# Design review: a helical minibinder against an actinomycete membrane protein

The starting design was an 83-residue helical minibinder set against an integral membrane protein from Actinomycetes, whose sequence here may represent a single domain. All structures and binding outcomes described here were computed predictions, and none was measured experimentally.

Target sequence: MRGRKVLQPGVGLAFAHGAFNIAGGLWPLVHLRSFEWVFGPKTDEWLQMTTGGLLVSAGVAQLAAAPAPRGPAQARRIGLGTALTLLAVDLVYVPKGRIRPTYLLDAAMQTGWIAAWLRTARPGRPTTA

Starting design: NKPAKLFKALMTAYDELTEIAEGDEDLSDDEDEKKLAAIIGKLAAAGAKLLGDDKLAKKYTKTAKKLIKKGKSVFEVVGAHMN

Structure prediction before any mutation:
Amino acid sequence: MRGRKVLQPGVGLAFAHGAFNIAGGLWPLVHLRSFEWVFGPKTDEWLQMTTGGLLVSAGVAQLAAAPAPRGPAQARRIGLGTALTLLAVDLVYVPKGRIRPTYLLDAAMQTGWIAAWLRTARPGRPTTA
Amino acid sequence: NKPAKLFKALMTAYDELTEIAEGDEDLSDDEDEKKLAAIIGKLAAAGAKLLGDDKLAKKYTKTAKKLIKKGKSVFEVVGAHMN
């Protein structure tokens, strides 16, 4: 019986969520105009650049953690924190018309990341397709 | 005072989700989703209070509880809070 490398639960999710955060953070950094076309104009560009850069940094940390021992748990902590923050902003500002309704899609994706982390982390639970 | 309440609600939500994800409780996936939906309702209510709309905050709390009792998905709870 050949030994097999056993991946920690959530390695794939850490890679996927980290890549998502990198892409989302890089978008306004690289091409703010298209980001504004989808999500609305940004009055404080320096703040958008700061938050985009911080999100990229979080995503990079998730990717770096994913293959490490106990790394998926660290990626989960980062992922829950960033997803909750973005979701909370969406919940606060979309209903008041302060940011575009296209952030509803963002809210759904952040909810999905949180739910995925909850399901992936539990021992003995089957994953479903 | 209002920003402090939203921050506290966010920190509470983070702690609760971490306990769900890392805890030893034998919860079903449906119970996890219901807990997440309840957390979302609390965040939405805290957000409404930040914006000075206590009436909306109470509505959001009731909406989350109602939809959870109806067995609606967490995505439906999010959508109901965002129009």

The binder lay across a largely hydrophobic, helical surface. On its first helix, L10, A13, Y14 and L17 gathered around target L84. Its second helix placed L36 against target I114, A115 and L118, and I40 and A44 against target L91. On its fourth helix, V74, F75 and V78 surrounded target T111, while M82 reached in between target L91 and L104. Acidic binder residues met the basic rim of this surface, formed by target R76, R77, K96, R119, R122 and R125.

## The first loop and the second helix

L27D, in the loop after the binder's first helix, left predicted binding essentially unchanged. The leucine had only grazed target R122, and the aspartate variant made a backbone hydrogen bond with target R125. Neither that bond nor the added negative charge brought an evident advantage, so the start remained the working design.

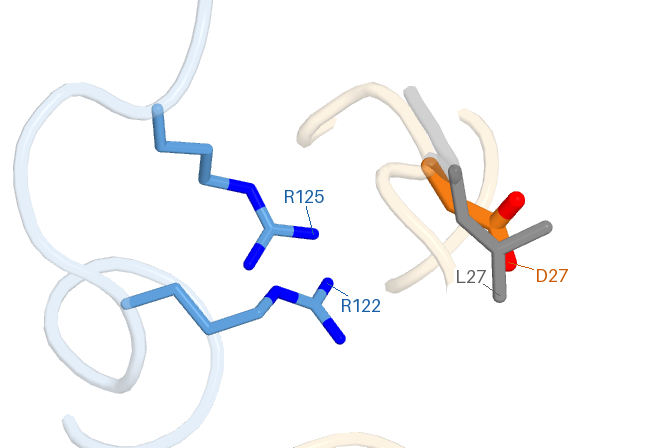
L27D beside target R122 and R125, with the old side chain in gray, the new one in orange and target residues in blue. In every panel, a dashed line is a polar contact in that particular model; the text goes by what most predictions agree on, which may be fewer bonds.

G47W, in the binder's second helix, was predicted to be strongly deleterious. The glycine had lain at the edge of contact with target V92, and with tryptophan the binder could not be placed reliably. There was probably no room for an indole where the helices passed each other.

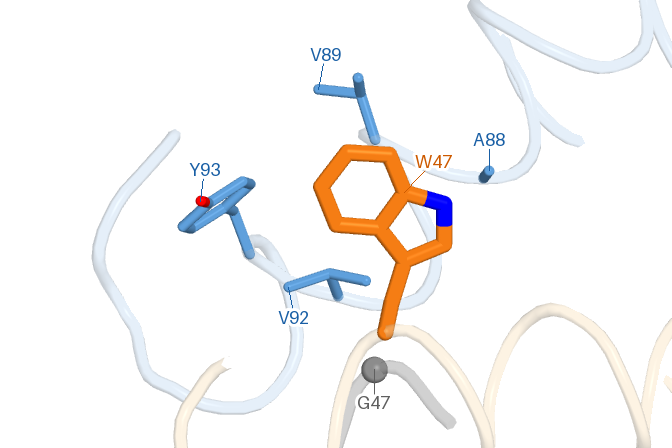
G47W laid onto the earlier design's pose, with target A88, V89, V92 and Y93.

A44Y, one turn back along that helix, ranked lower than the working design. Alanine had rested its methyl group on target L91, whereas the tyrosine variant had no dependable bound arrangement. Crowding by the ring was a plausible cause.

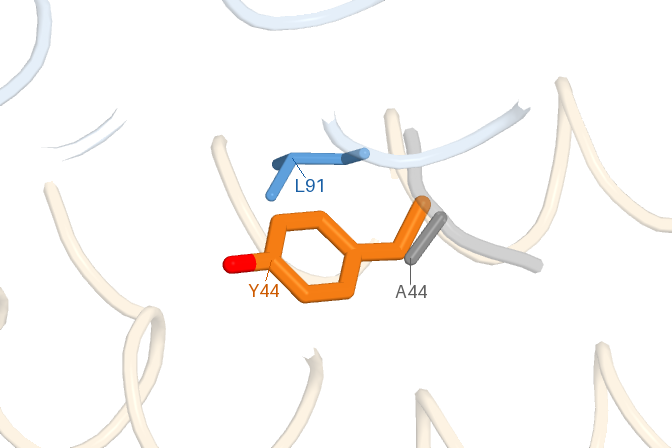
A44Y beside target L91.

With I40F, another turn back, predicted binding was greatly reduced. Isoleucine had fitted against target L87 and L91, and the variant's position on the target was uncertain. Both side chains are hydrophobic, which suggested a problem of size or shape.

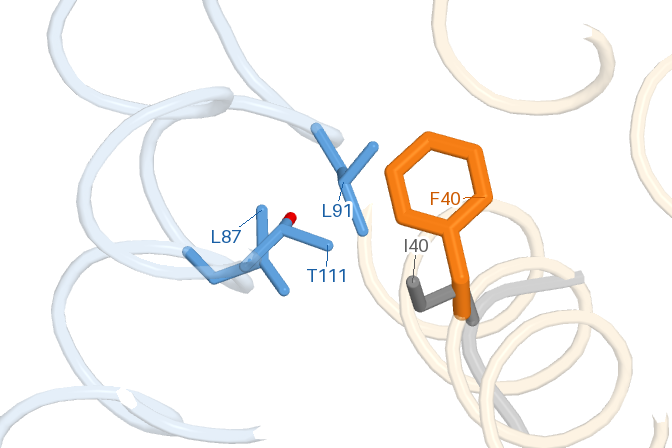
I40F laid onto the earlier design's pose, with target L87, L91 and T111.

## The fourth helix and the end of the first

G79Y, in the binder's fourth helix, improved predicted binding. Glycine had scarcely reached target L104, but tyrosine packed against it. The ring probably covered exposed hydrophobic surface, and replacing a flexible glycine may also have steadied the helix. This variant became the working design.

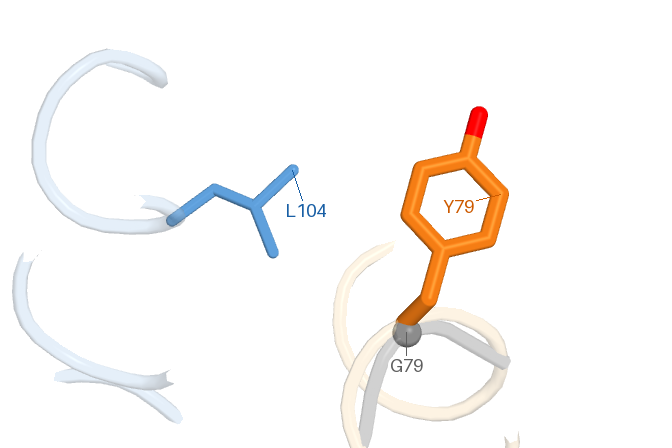
G79Y beside target L104.

I20V, late in the binder's first helix, underperformed in silico. Both residues lay against target L118, so the contacts alone did not explain the difference. Valine, one carbon smaller, may have covered the leucine less fully.

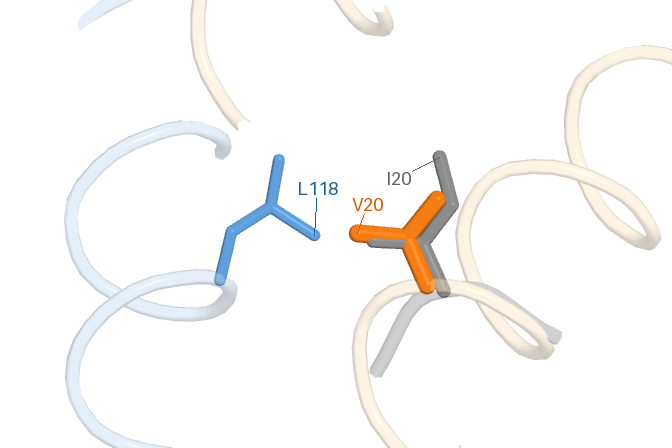
I20V beside target L118.

M82L, near the binder's C-terminus, was predicted to destabilize the complex. Methionine had touched target D90, L91, V94, L104 and A107. Leucine lost D90 and A107, although binder V78 picked up the latter. The long, flexible methionine seemed to reach parts of this recess that a branched side chain could not.

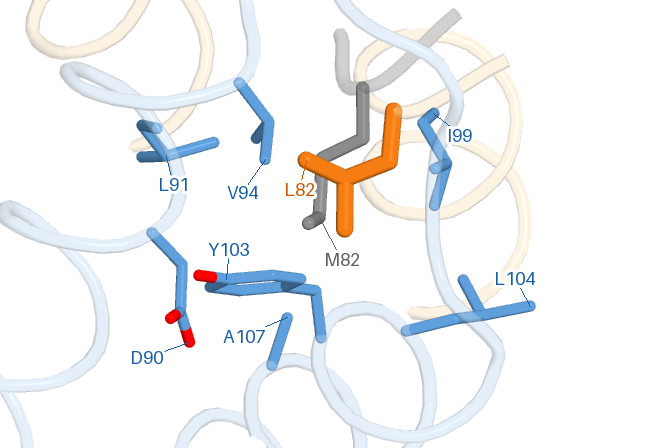
M82L among target D90, L91, V94, I99, Y103, L104 and A107.

G23S, in the binder's first loop, was predicted to be neutral. A backbone hydrogen bond with target R125 gave way to a glancing contact with target R122. As with L27D, a backbone bond from this loop appeared to matter little, and the edit was not kept.

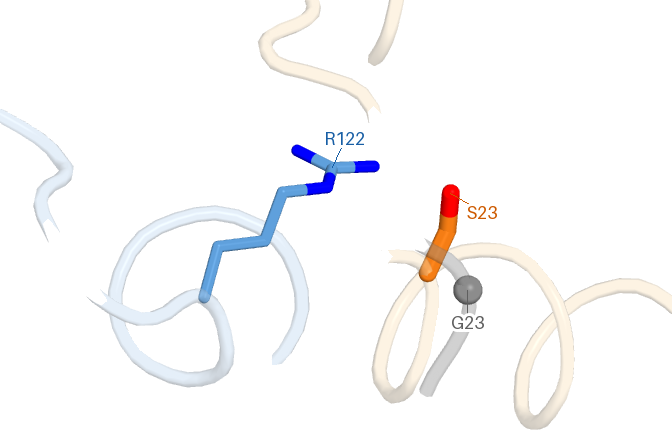
G23S beside target R122.

A variant combining E22D in the first helix with M82F in the fourth ranked lower. Binder E22 had formed salt bridges with target R76 and R77, and binder M82 had occupied the recess by target L91 and L104. The new complex was too uncertain to supply contacts. A shorter acid or a rigid ring could each have fitted less well, but their effects were not separated.

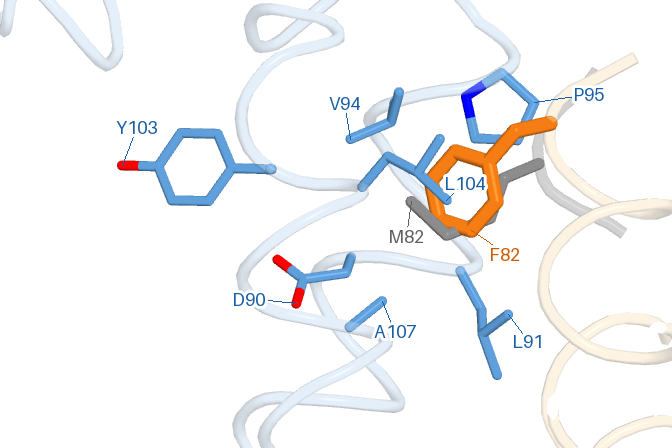
M82F among target D90, L91, V94, P95, Y103, L104 and A107.

## Around target L84 and L118

L43E, in the binder's second helix, sharply reduced predicted binding. Leucine had been in contact with target L84, and the glutamate variant yielded no trustworthy placement. The likely cost was removing water from a charged group on a nonpolar surface, along with the loss of the leucine's packing.

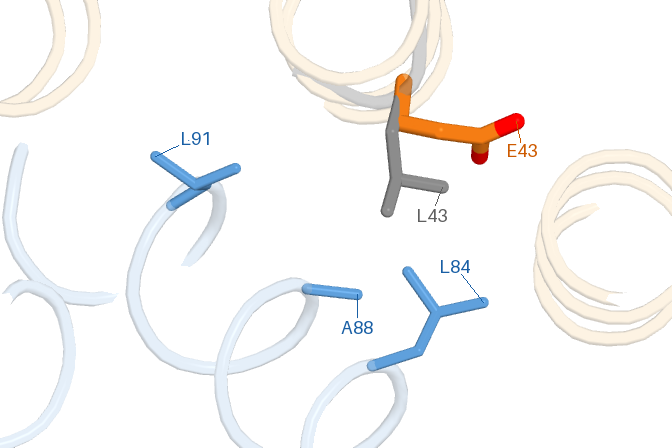
L43E with target L84, A88 and L91.

A13R, in the binder's first helix, ranked far below the working design. Alanine had sat against target L84, and with arginine the binding mode was unresolved. A long, charged side chain probably could not be accommodated where a methyl group had met the leucine.

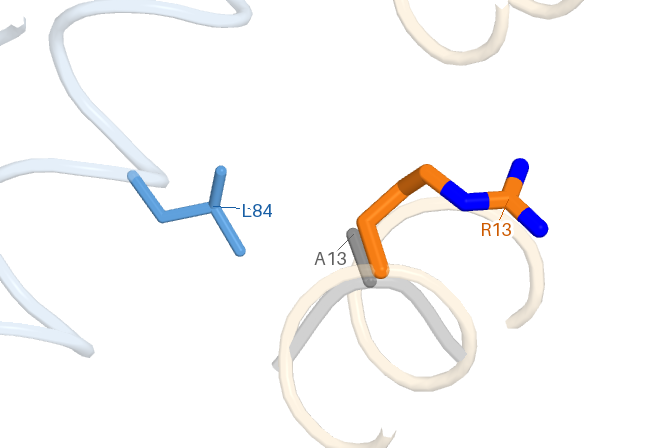
A13R beside target L84.

D32I, early in the binder's second helix, was predicted to stabilize the complex. Although the aspartate had paired with target R122 in the starting model, in the working design it only brushed target L118. Isoleucine packed against target L118 and R119. An arginine has a hydrocarbon stem beneath its charged tip, so the edit plausibly extended the hydrophobic interface into the rim. It was carried forward with G79Y.

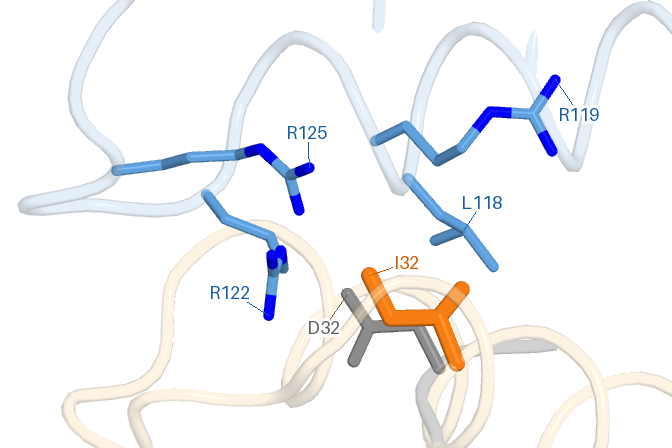
D32I with target L118, R119, R122 and R125.

Y14H, midway along the binder's first helix, was predicted to be deleterious. Tyrosine had hydrogen-bonded to the backbone of target R77 and covered target L80, G81 and L84. Histidine kept the bond and lay against target R77, L80 and L84, but no longer covered G81. Elsewhere, binder D29 lost its packing against target R119. The hydrogen bond alone did not seem sufficient.

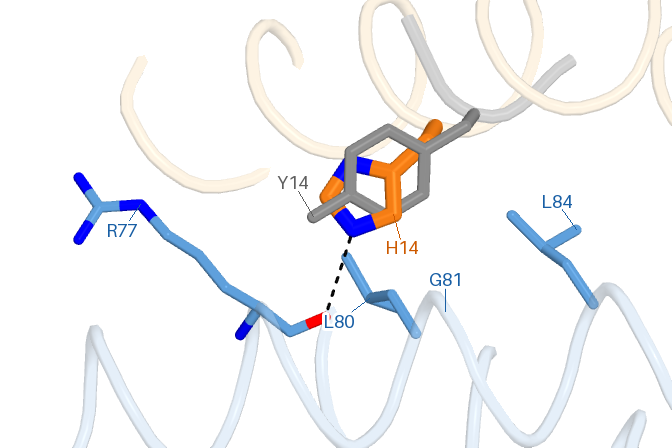
Y14H with target R77, L80, G81 and L84.

Y14Q, at the same position, also underperformed the working design in silico. Glutamine lost the hydrogen bond and made only faint contact with target R77, G81 and L84. Together, the two variants suggested that tyrosine's large ring suited the shallow spot left by the target's glycine.

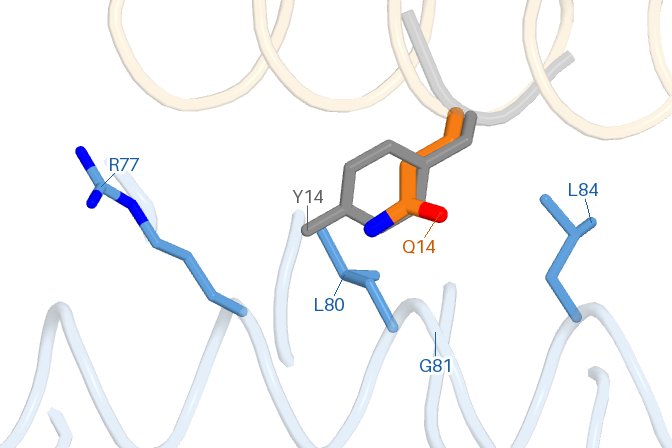
Y14Q with target R77, L80, G81 and L84.

## Around target K96 and T111

D53N, in the loop after the binder's second helix, made no appreciable difference to predicted binding. The aspartate's salt bridge with target K96 disappeared, and asparagine found no consistent partner. Water competes well for charges at an interface's edge, which may explain why the pair was dispensable. The working design kept D53.

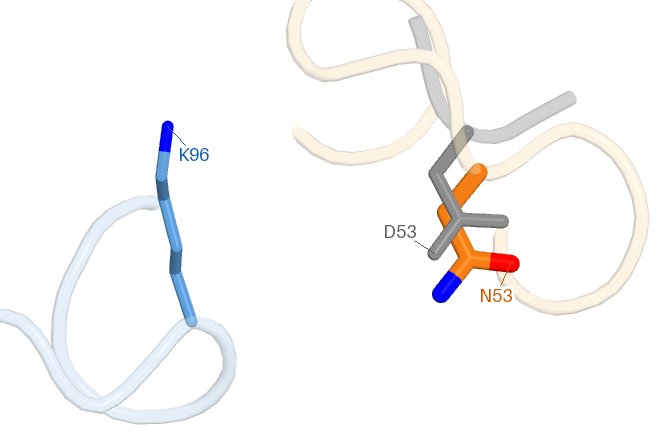
D53N beside target K96.

L51E in the second helix and V74L in the fourth together ranked about level with the working design. Binder L51 had lain against target V92 and K96; glutamate gave up V92, stayed against K96 and added a salt bridge to it. Binder position 74 met target T111 with either side chain.

Elsewhere, binder V78 gained contact with target A107, while binder Y14 lost its hydrogen bond and binder L36 and I40 parted from target L118 and L87, respectively. Gains and losses may have cancelled, so neither edit could be called neutral alone. Neither was retained.

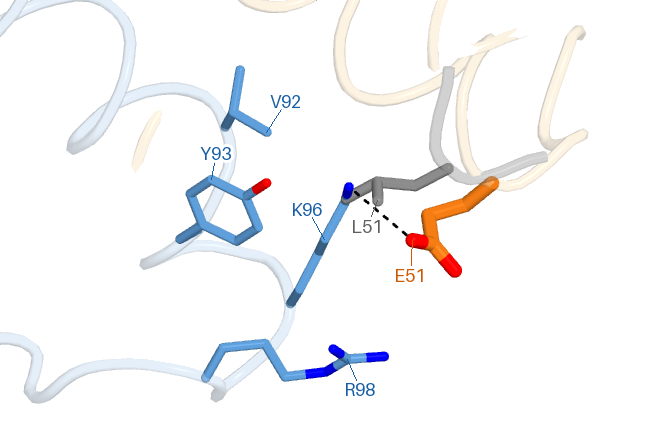
L51E with target V92, Y93, K96 and R98.

## Along the first helix

T18V in the binder's first helix, paired with D26P in the following loop, outperformed the working design in silico. Threonine had made no persistent contact, and valine lightly touched target R77 and L80. Binder position 26 only skimmed target R122 before and after, and binder A21 lost its contact with target R76. These small shifts did not explain the gain. A less polar helix face or a stiffer loop might have contributed, but neither edit was tried alone. Both were carried forward.

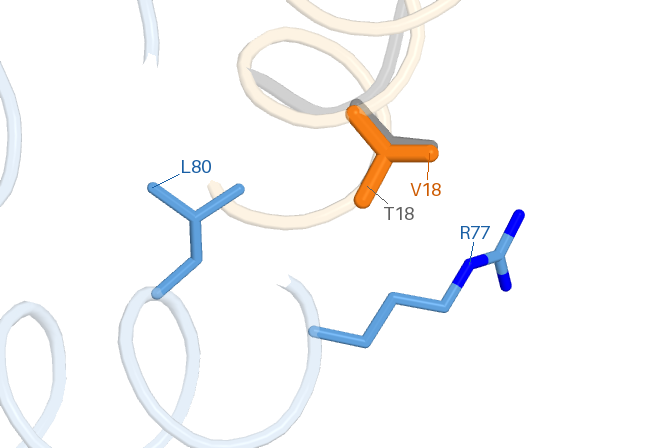
T18V with target R77 and L80.

L17I, also in the first helix, reduced predicted binding. Leucine had spanned two target helices, touching L80 and L84 on one and I114 and L118 on the other. Isoleucine kept all but L118. Branching closer to the backbone probably shortened its reach across the gap.

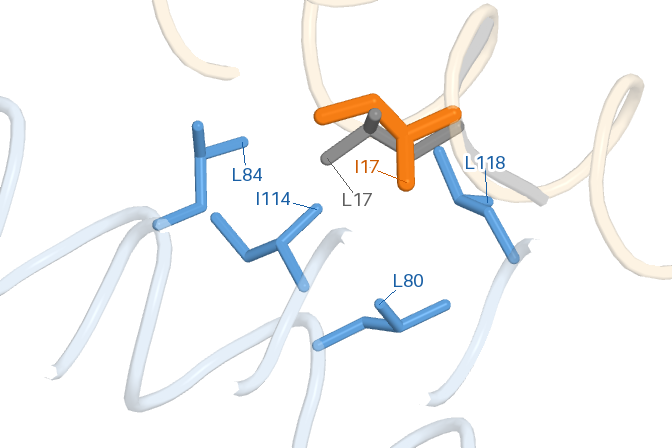
L17I among target L80, L84, I114 and L118.

L6F, near the binder's N-terminus, was predicted to be beneficial. Leucine had only just reached target V92, whereas phenylalanine settled against it. The larger side chain likely filled spare room at the edge of the hydrophobic surface, and the edit was kept.

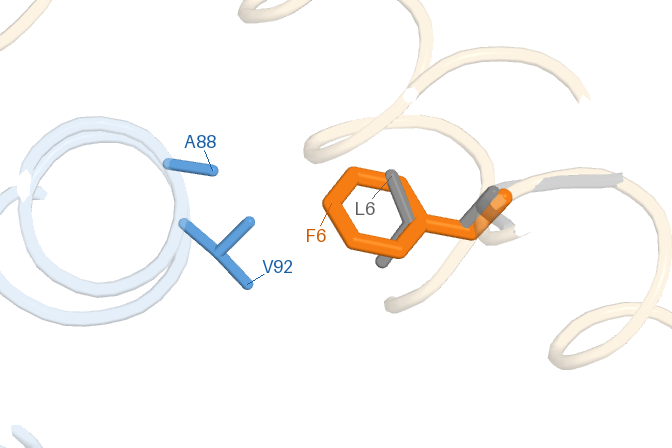
L6F with target A88 and V92.

## The interface as a whole

The best design overall carried L6F, T18V, D26P, D32I and G79Y. It ranked far above the start, and its interface was predicted with confidence.

Final design: NKPAKFFKALMTAYDELVEIAEGDEPLSDDEIEKKLAAIIGKLAAAGAKLLGDDKLAKKYTKTAKKLIKKGKSVFEVVYAHMN

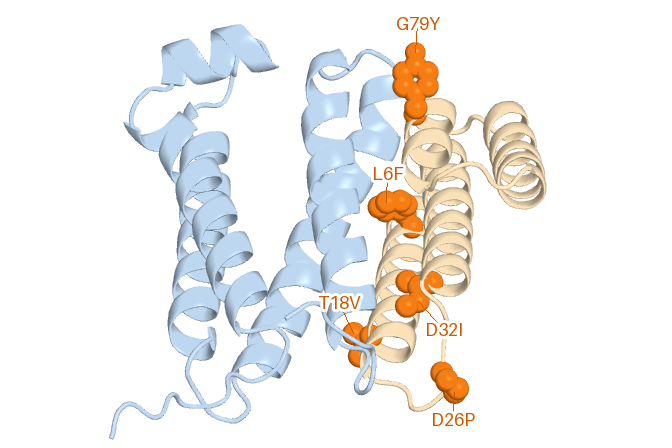
The whole final complex, with the target in pale blue, the binder in pale orange and side chains that differ from the start as orange spheres.

The predictions favored a closely fitted nonpolar face over target L84, L91 and L118. On the binder, that meant tyrosine at 14, leucine at 17 and 43, isoleucine at 20 and 40, and a flexible methionine at 82, with small residues at 13, 44 and 47. Binder L10, L36, F75 and V78 also lined the modelled interface, but were never varied.

Added hydrophobic surface was favored at certain loosely contacting binder positions: an aromatic ring at 6 for target V92, another at 79 for target L104, and isoleucine at 32 for target L118 and R119. Binder V18 and P26 were supported only as a pair. Binder loop positions 23, 27 and 53 tolerated the polar replacements tried, and their individual hydrogen bonds and salt bridges seemed to count for little.

The predictions weighed most heavily against a large ring at binder positions 40 and 47, arginine at 13 and glutamate at 43. They also disfavored tyrosine at 44, smaller polar residues at 14, and even conservative replacements at 17, 20 and 82, where the preferred side chain appeared to need the reach and shape to match the target as well as a nonpolar character.